Side-chain swaps in an antibody against a DUF2384 protein

The target is a DUF2384 domain-containing protein from Xanthomonadaceae.

Target sequence: MSSQFSENNPRLAGPALKAFSEIAQAWSLTTSEQLSILGLAAGGGDVCLDAVAMGERSTQAIQRISYVIGIYRALHTIFPNRLQANAWVRQVNSGALFKGETALAVMCSGGTDGLSSVRQYLEAGGMIDV

Starting antibody Fv, with each chain numbered sequentially: VH: EVQLVQSGAEVKKPGESLKISCKGSGYSIISDFIGWVRQMPGKGLEWMGIIAIDFDISRYSPSFQGQVTISADKSITTAYLQWSSLKASDTAMYYCARHNIHGRGLYIDLWGQGTLVTVSS VL: DIVMTQTPLSSPVTLGQPASISCRSSQSLLNKYGKNILSWLQQRPGQPPRLLIYEASKRASGVPDRFSGSGAGTDFTLKISRVEAEDVGVYYCMQGVKRPLTFGGGTKVEIK

This is the structural model for those sequences.
């Protein structure tokens, strides 16, 4: 019967998904923004993040979560004020990387390259070695 | 056209303070990494340090740590290089320089026109 | 600090002939991501420096293809295939792998 139900699926309950959920809450990310960052196309309705763990999409999503965690850590190193650090991803920036968009827009639309670019910018600007 | 524009030439005496500026023309430098480079008369280039203007975080070459202050004013998107007490040996051309990232390394892709600082008694 | 050594100090060249400038670093400029973080700059007389080459071999926007960079690790070369009058100036290598950023001593290219 449901011995599989009484056991957690380790791939679906990983610390990476928990960390991402906490960051998503801290940044007030919409469901659409979360899916875009993870590379899970909005195909309509709620996409269960637990299903991500079952395929190549889960490998890509876990890699993207690693970038998001790096971005979050860099922001809290740069900005001691927690509210300022969490607000930064929605700040409009006119510099060469952002070109009048937010970091969040780059993260949502740029795939792994967009996430990597934002992380590299923050790590360089915060003088954090990669 | 995108440019970095620096404040004009300065003639000063030893012991005087000085603050020179760097600002974007045709764009805002708020999200840039702006460094300062010294060129003494007839000599090569020396990296002094860098500031991430948006974050107000600066780092210095060990040779210049404690000798100058690199700062910015975000409200007018201006970077500064400052001495509290000039020496004759500070006579040089000073460039502000936009640093950019490629391949996880830094390179300088835009240079200001330079500010000549002359310090003599 | 990473020491950057350029040779020659001066390179007088006949118009239309090639020039070659060497830069050697005291430490490898290959970063942990497999990129050689070496730039070449040109400073024409009375002007600020200008980026020519980044990442050892990539030409910056607007740089003529007669300029080429090569090399890896600790040994890098800038070549000008056919020197023109506008190429007169001082050329610097620069490493961007590690703070403080450091420059070579410069190579003066001049027409003889």
């Amino acid at each position: 019967m449901s011995s599989q139900f009484s056991e957690n699926n380790p791939r679906l309950a990983g610390p990476a998904l928990k960390a991402f959920s906490e960051i998503a809450q801290a940044w007030s990310l919409t469901t659409s923004e979360q899916l875009s960052i993870l590379g899970l196309a909005a195909g309509g309705g709620d996409v269960c993040l637990d299903a991500v763990a079952m395929g190549e999409r889960s490998t890509q999503a876990i890699q993207r979560i690693s970038y998001v965690i790096g971005i979050y850590r860099a922001l809290h190193t740069i900005f001691p004020n927690r509210l300022q650090a969490n607000a930064w991803v929605r700040q409009v920036n006119s510099g060469a990387l952002f070109k009048g968009e937010t970091a969040l827009a780059v993260m949502c639309s740029g795939g792994t390259d967009g996430l990597s670019s934002v992380r590299q910018y923050l790590e360089a600007g915060g003088m954090i070695d990669v | 056209e995108v440019q970095l524009v620096q404040s004009g030439a300065e003639v000063k005496k030893p012991g005087e303070s000085l603050k020179i500026s760097c600002k974007g023309s045709g764009y805002s430098i708020i999200s840039d990494f702006i460094g300062w480079v010294r060129q003494m008369p007839g000599k090569g280039l020396e990296w002094m340090g860098i500031i991430a203007i948006d974050f107000d975080i600066s780092r210095y070459s060990p040779s210049f740590q404690g000798q100058v202050t690199i700062s910015a004013d975000k409200s007018i998107t201006t970077a500064y290089l400052q001495w509290s007490s000039l020496k004759a040996s500070d006579t040089a051309m000073y460039y502000c320089a936009r640093h950019n990232i490629h391949g996880r390394g830094l390179y300088i892709d835009l240079w200001g026109q330079g500010t000549l600082v002359t310090v003599s008694s | 600090d990473i020491v950057m050594t350029q040779t020659p100090l001066s390179s007088p060249v006949t118009l239309g002939q090639p020039a070659s400038i060497s830069c050697r670093s005291s430490q490898s400029l290959l970063n942990k991501y497999g990129k050689n973080i070496l730039s070449w700059l040109q400073q024409r007389p009375g002007q600020p420096p200008r980026l020519l080459i980044y990442e050892a071999s990539k030409r910056a926007s607007g740089v003529p293809d007669r300029f080429s960079g090569s090399g890896a690790g600790t040994d890098f070369t800038l070549k000008i295939s056919r020197v023109e009058a506008e190429d007169v100036g001082v050329y610097y290598c620069m490493q961007g792998v590690k703070r403080p950023l450091t420059f070579g001593g410069g190579t003066k290219v001049e027409i003889k």

Every structure and outcome here is a computed prediction, not a lab measurement.

In terms of predicted binding, heavy-chain Ile30→Thr with Ser31→Arg is a step backward from the starting design, our first reference. Ile30 only grazes target Ser94, while Ser31 rests against target Tyr121. The variant cannot be placed reliably on the target, so its contacts are unknown. Arginine may be too long for the space serine occupies.

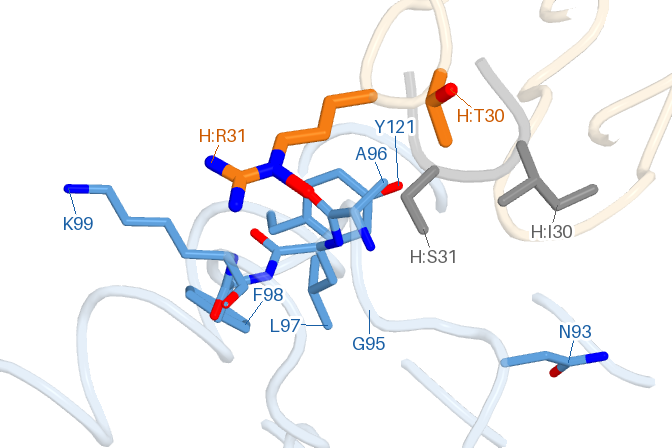
Heavy-chain Ser31→Arg and Ile30→Thr, with old side chains in gray, new ones in orange, and target residues including Asn93 and Tyr121 in blue. These views use one predicted model apiece and draw its polar contacts as dashes; the text counts only contacts that most of the models share.

Once heavy-chain Ser31→Arg is paired with light-chain Lys32→Ser, the antibody is predicted to bind more loosely. Lys32 hydrogen-bonds to the backbone of target Val130 in the reference, and again the variant has no trustworthy placement. Arg31 is the common suspect so far, though it is never tested alone.

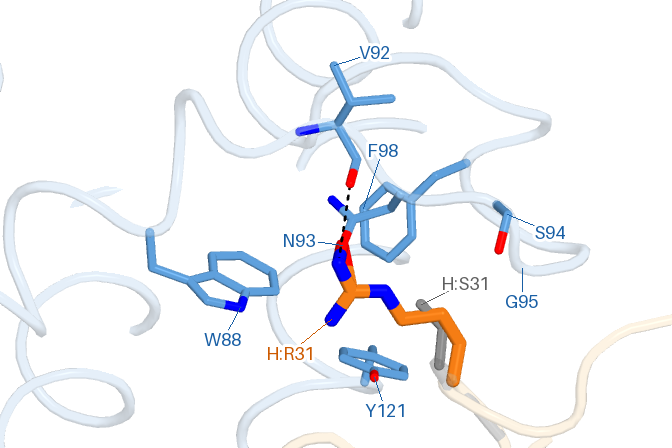
Heavy-chain Ser31→Arg near target Trp88, Asn93 and Tyr121.

The next variant combines heavy-chain Asp54→Gln and Ser58→Thr, and its modelled binding is stronger than the reference's. Asp54 hydrogen-bonds to target Gln91, whereas Gln54 reaches target Trp88, Asn93 and Tyr121. Glutamine is longer and can both donate and accept hydrogen bonds, which probably suits this cluster. Position 58 makes no lasting contact either way, though its contribution cannot be separated out. Both swaps are carried forward.

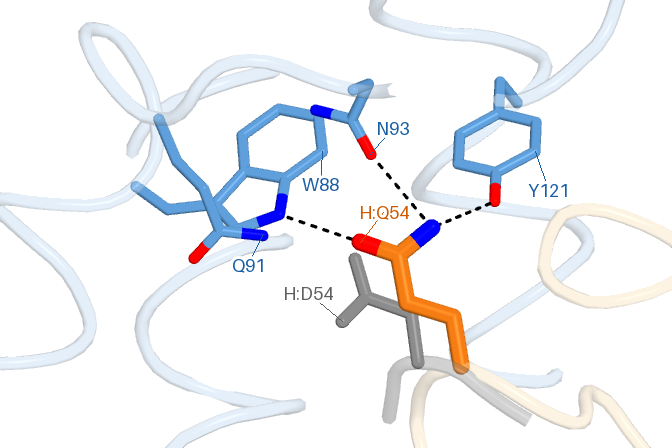
Heavy-chain Asp54→Gln among target Trp88, Gln91, Asn93 and Tyr121.

With heavy-chain Arg104→Lys and light-chain Tyr33→Asn and Ala60→Asp, the computed interaction gains strength. Like arginine, Lys104 lies against target Gln120 and forms a salt bridge with target Glu123. It also adds a backbone hydrogen bond to Gln120 and avoids a close approach to the target's positive Arg119. Light-chain Asn33 brushes target Gln120, where the reference's tyrosine has no steady contact, and position 60 stays out of contact. No one swap can take the credit, and all three join the reference.

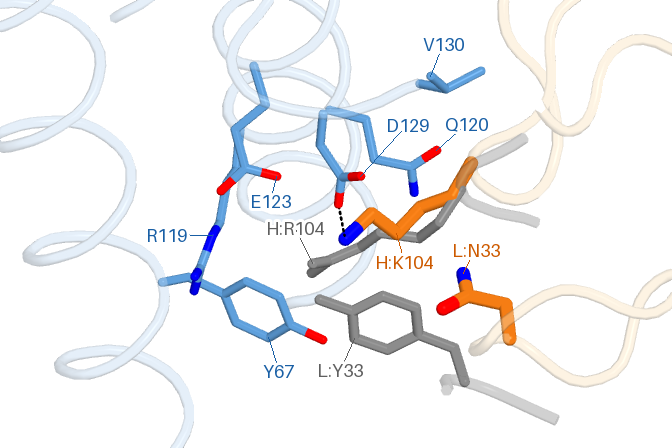
Heavy-chain Arg104→Lys and light-chain Tyr33→Asn near target Arg119, Gln120 and Glu123.

The heavy-chain Gln54→Arg variant is predicted to be a far weaker binder than the reference. Gln54 by now hydrogen-bonds to target Gln91 as well as Trp88, Asn93 and Tyr121, while arginine yields no convincing bound structure. Its larger, charged tip donates hydrogen bonds but cannot accept them, which likely fits this network poorly.

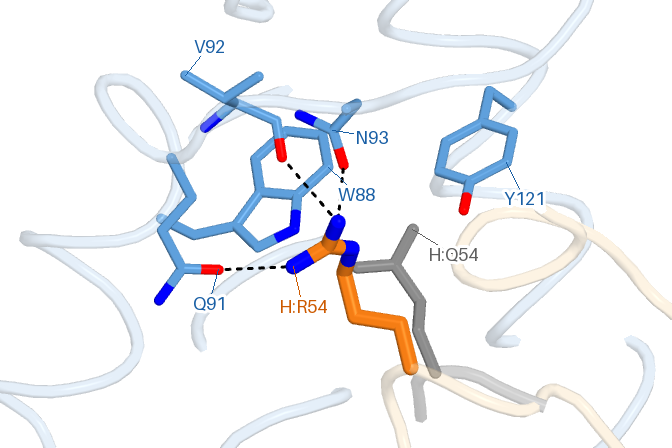
Heavy-chain Gln54→Arg beside target Trp88, Gln91, Asn93 and Tyr121.

For predicted binding, combining heavy-chain Gln54→Phe and Leu106→Ile with light-chain Gly96→Gln is a large step backward. In the reference, Leu106 leans on target Val130 and Gly96 just reaches it. The variant's position on the target is uncertain. A phenylalanine ring cannot replace glutamine's hydrogen bonds, a plausible cause, although the other swaps may contribute.

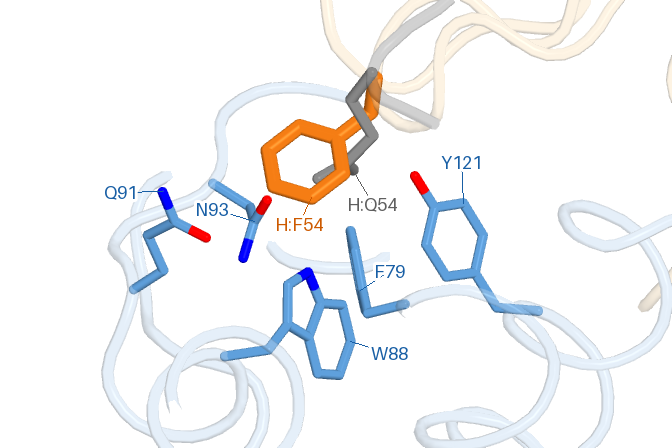
Heavy-chain Gln54→Phe with target Phe79, Trp88, Gln91, Asn93 and Tyr121.

Once heavy-chain Ile101→Val is made, the antibody is expected to bind more tightly. Both side chains sit against Gln120 and Ala124 on a target helix, so the contacts do not explain the gain. Perhaps having one less carbon lets the third heavy-chain binding loop settle more comfortably. Val101 becomes part of the reference.

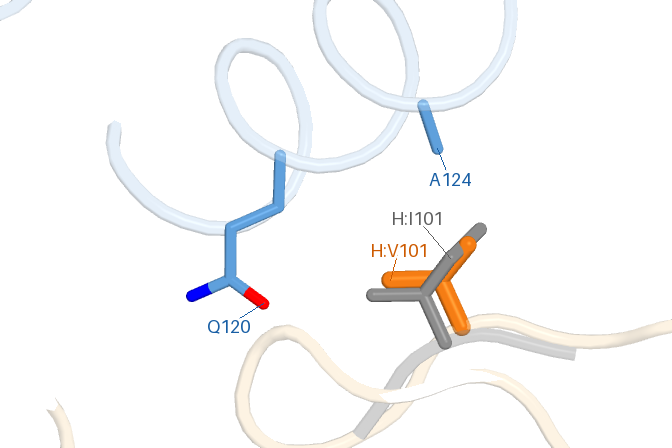
Heavy-chain Ile101→Val against target Gln120 and Ala124.

Next comes heavy-chain Phe33→Val, whose modelled binding is far weaker than the reference's. Phe33, in the first heavy-chain loop, covers target Tyr121, Ala124 and Gly125. Alanine and glycine leave a shallow patch on a helix that a flat ring can lie across. Valine is probably too short to span it, and the variant finds no dependable placement.

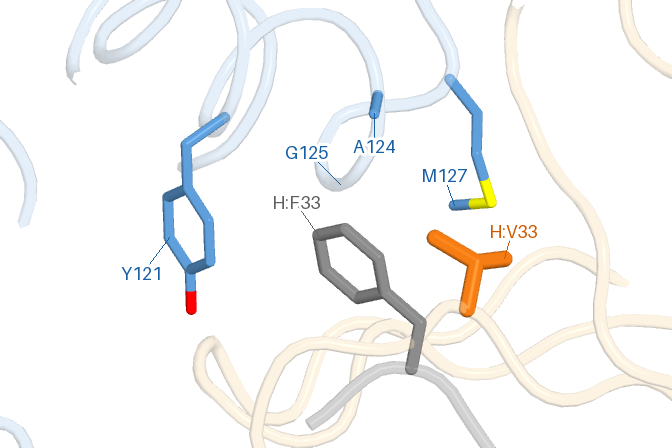
Heavy-chain Phe33→Val facing target Tyr121, Ala124 and Gly125.

With heavy-chain Phe55→Leu and light-chain Arg99→Thr, the predicted interaction loses a great deal of strength. Phe55, in the second heavy-chain loop, nestles among target Ile78, Phe79, Trp88, Tyr121, Leu122 and Gly125, whereas Arg99 at this stage only skims target Met127. No reliable complex emerges. Leucine may underfill this greasy, aromatic pocket, but the paired swap leaves the blame unsettled.

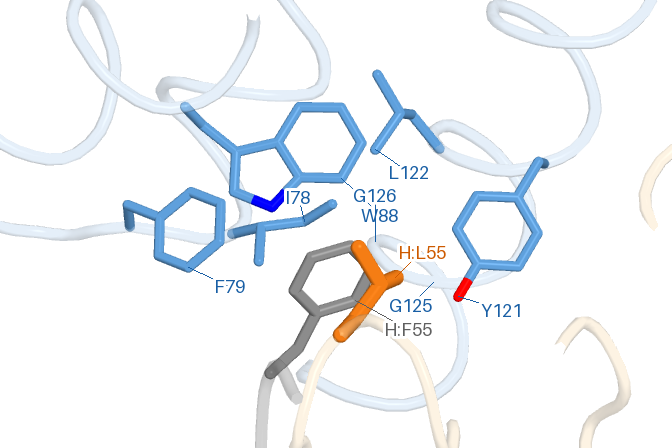
Heavy-chain Phe55→Leu amid target Ile78, Phe79, Trp88, Tyr121 and Leu122.

The heavy-chain Ser28→Arg variant is computed to be a much weaker binder than the reference. Ser28 makes only glancing contact with target Ser94, and Arg28 forms a backbone hydrogen bond with that residue. These contacts do not account for the loss, and they show that an added hydrogen bond need not mean a better design.

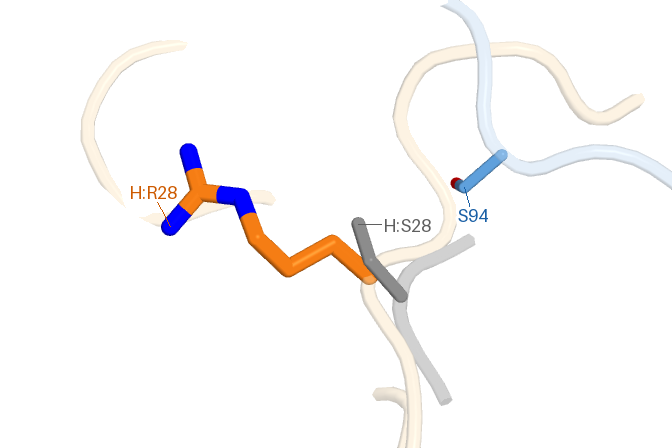
Heavy-chain Ser28→Arg next to target Ser94.

In terms of predicted binding, heavy-chain Lys104→Arg is an improvement over the reference. The restored arginine keeps lysine's contacts with target Gln120, including the backbone hydrogen bond, and its salt bridge with target Glu123. It also reaches target Val130, which may outweigh sitting near the like charge of target Arg119. This suggests that the earlier gain with lysine owed more to the accompanying light-chain swaps. Arg104 is carried forward.

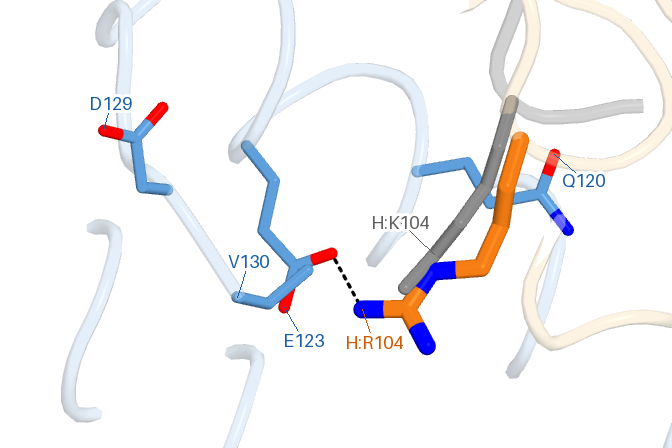
Heavy-chain Lys104→Arg with target Gln120, Glu123, Asp129 and Val130.

Once heavy-chain Val101→Tyr, Gly103→Ile and Arg104→Ala are introduced, the antibody is predicted to bind more loosely. Tyr101 still meets target Gln120 and Ala124, and Ile103 preserves the backbone hydrogen bond to Gln120. Ala104, however, gives up all of arginine's contacts. That loss may explain the result, though added bulk at the other two positions could also matter.

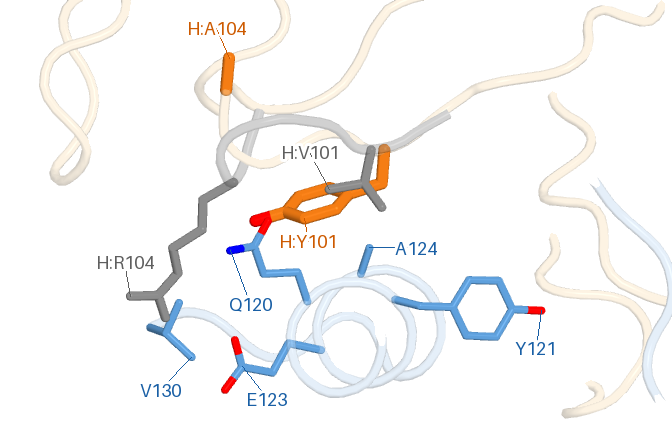
Heavy-chain Val101→Tyr and Arg104→Ala near target Gln120, Glu123, Ala124 and Val130.

For heavy-chain Asn100→Trp, modelled binding is weaker than that of the reference. Asn100 lightly touches target Ala96, while tryptophan finds no stable partner on the target. So small a change in contact explains little, but the large ring might disturb the shape of its loop.

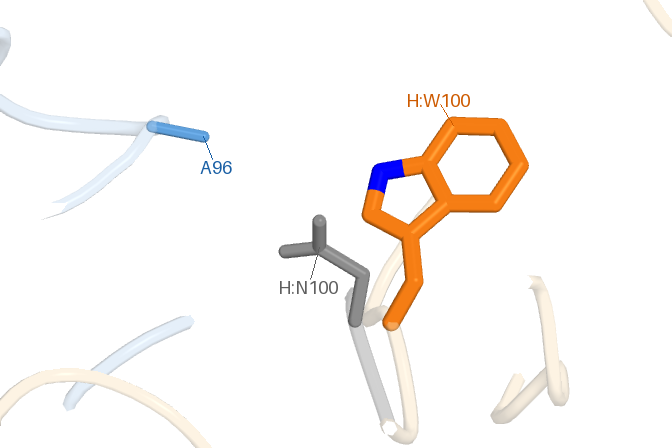
Heavy-chain Asn100→Trp near target Ala96.

With heavy-chain Leu106→Asp and light-chain Arg99→Val, the computed interaction weakens sharply. In the current reference, Leu106 grazes target Ala124, and Arg99 lies against target Met127 and forms a salt bridge with target Asp129. Neither replacement holds a contact. The effects also spread along the heavy chain: His102 picks up target Leu97, but Val101 leaves target Gln120, and Arg104 moves away from target Arg119 and loses its bridge to Glu123. Lost charge pairing and a shifted loop could both contribute.

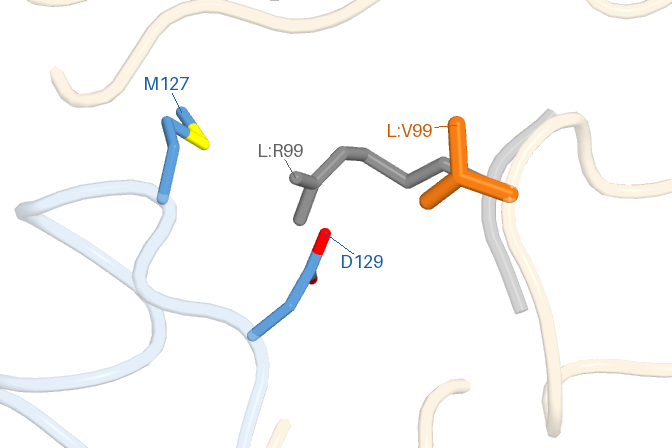
Light-chain Arg99→Val beside target Met127 and Asp129.

The variant with heavy-chain Gly103→Tyr and Arg104→Thr is about the same as the reference in predicted binding. Tyr103 retains the backbone hydrogen bond to target Gln120, which needs no particular side chain. Thr104 keeps only the contact with target Val130, shedding both the bridge to target Glu123 and the nearby like charge. The bridge therefore seems dispensable in this pairing. The reference stays as it is.

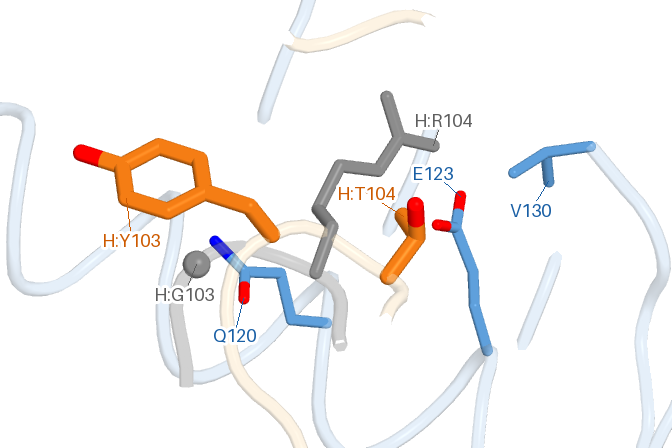
Heavy-chain Arg104→Thr and Gly103→Tyr with target Gln120, Glu123 and Val130.

The best design overall carries heavy-chain Asp54→Gln, Ser58→Thr and Ile101→Val, plus light-chain Tyr33→Asn and Ala60→Asp. It is predicted to bind far better than the starting antibody, and its interface is modelled with confidence.

Final sequence: VH: EVQLVQSGAEVKKPGESLKISCKGSGYSIISDFIGWVRQMPGKGLEWMGIIAIQFDITRYSPSFQGQVTISADKSITTAYLQWSSLKASDTAMYYCARHNVHGRGLYIDLWGQGTLVTVSS VL: DIVMTQTPLSSPVTLGQPASISCRSSQSLLNKNGKNILSWLQQRPGQPPRLLIYEASKRDSGVPDRFSGSGAGTDFTLKISRVEAEDVGVYYCMQGVKRPLTFGGGTKVEIK

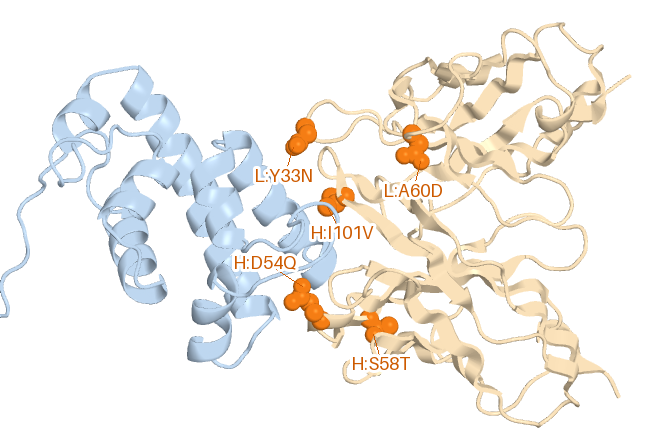
The final complex, with the target in pale blue, the antibody in pale orange, and side chains that differ from the start as orange spheres.

Against this target, the predictions favor aromatic rings around the helix bearing target Tyr121, Ala124 and Gly125, with heavy-chain Phe33 across its surface and Phe55 in the adjoining pocket. Beside them, they favor a neutral glutamine at heavy-chain 54, hydrogen-bonding to target Trp88, Gln91, Asn93 and Tyr121.

In the third heavy-chain loop, compact valine is preferred to isoleucine at 101, and arginine to lysine at 104, although threonine there does about as well when paired with Tyr103. Light-chain Lys32 and Arg99, which reach target Val130 and Asp129 respectively, look worth keeping, though neither is changed alone.

The predictions argue against shrinking heavy-chain Phe33, placing arginine at heavy-chain 28 or 54, or putting tryptophan at heavy-chain 100. On the less direct evidence of combined swaps, they also disfavor heavy-chain Arg31, Phe54, Leu55, Ala104 and Asp106.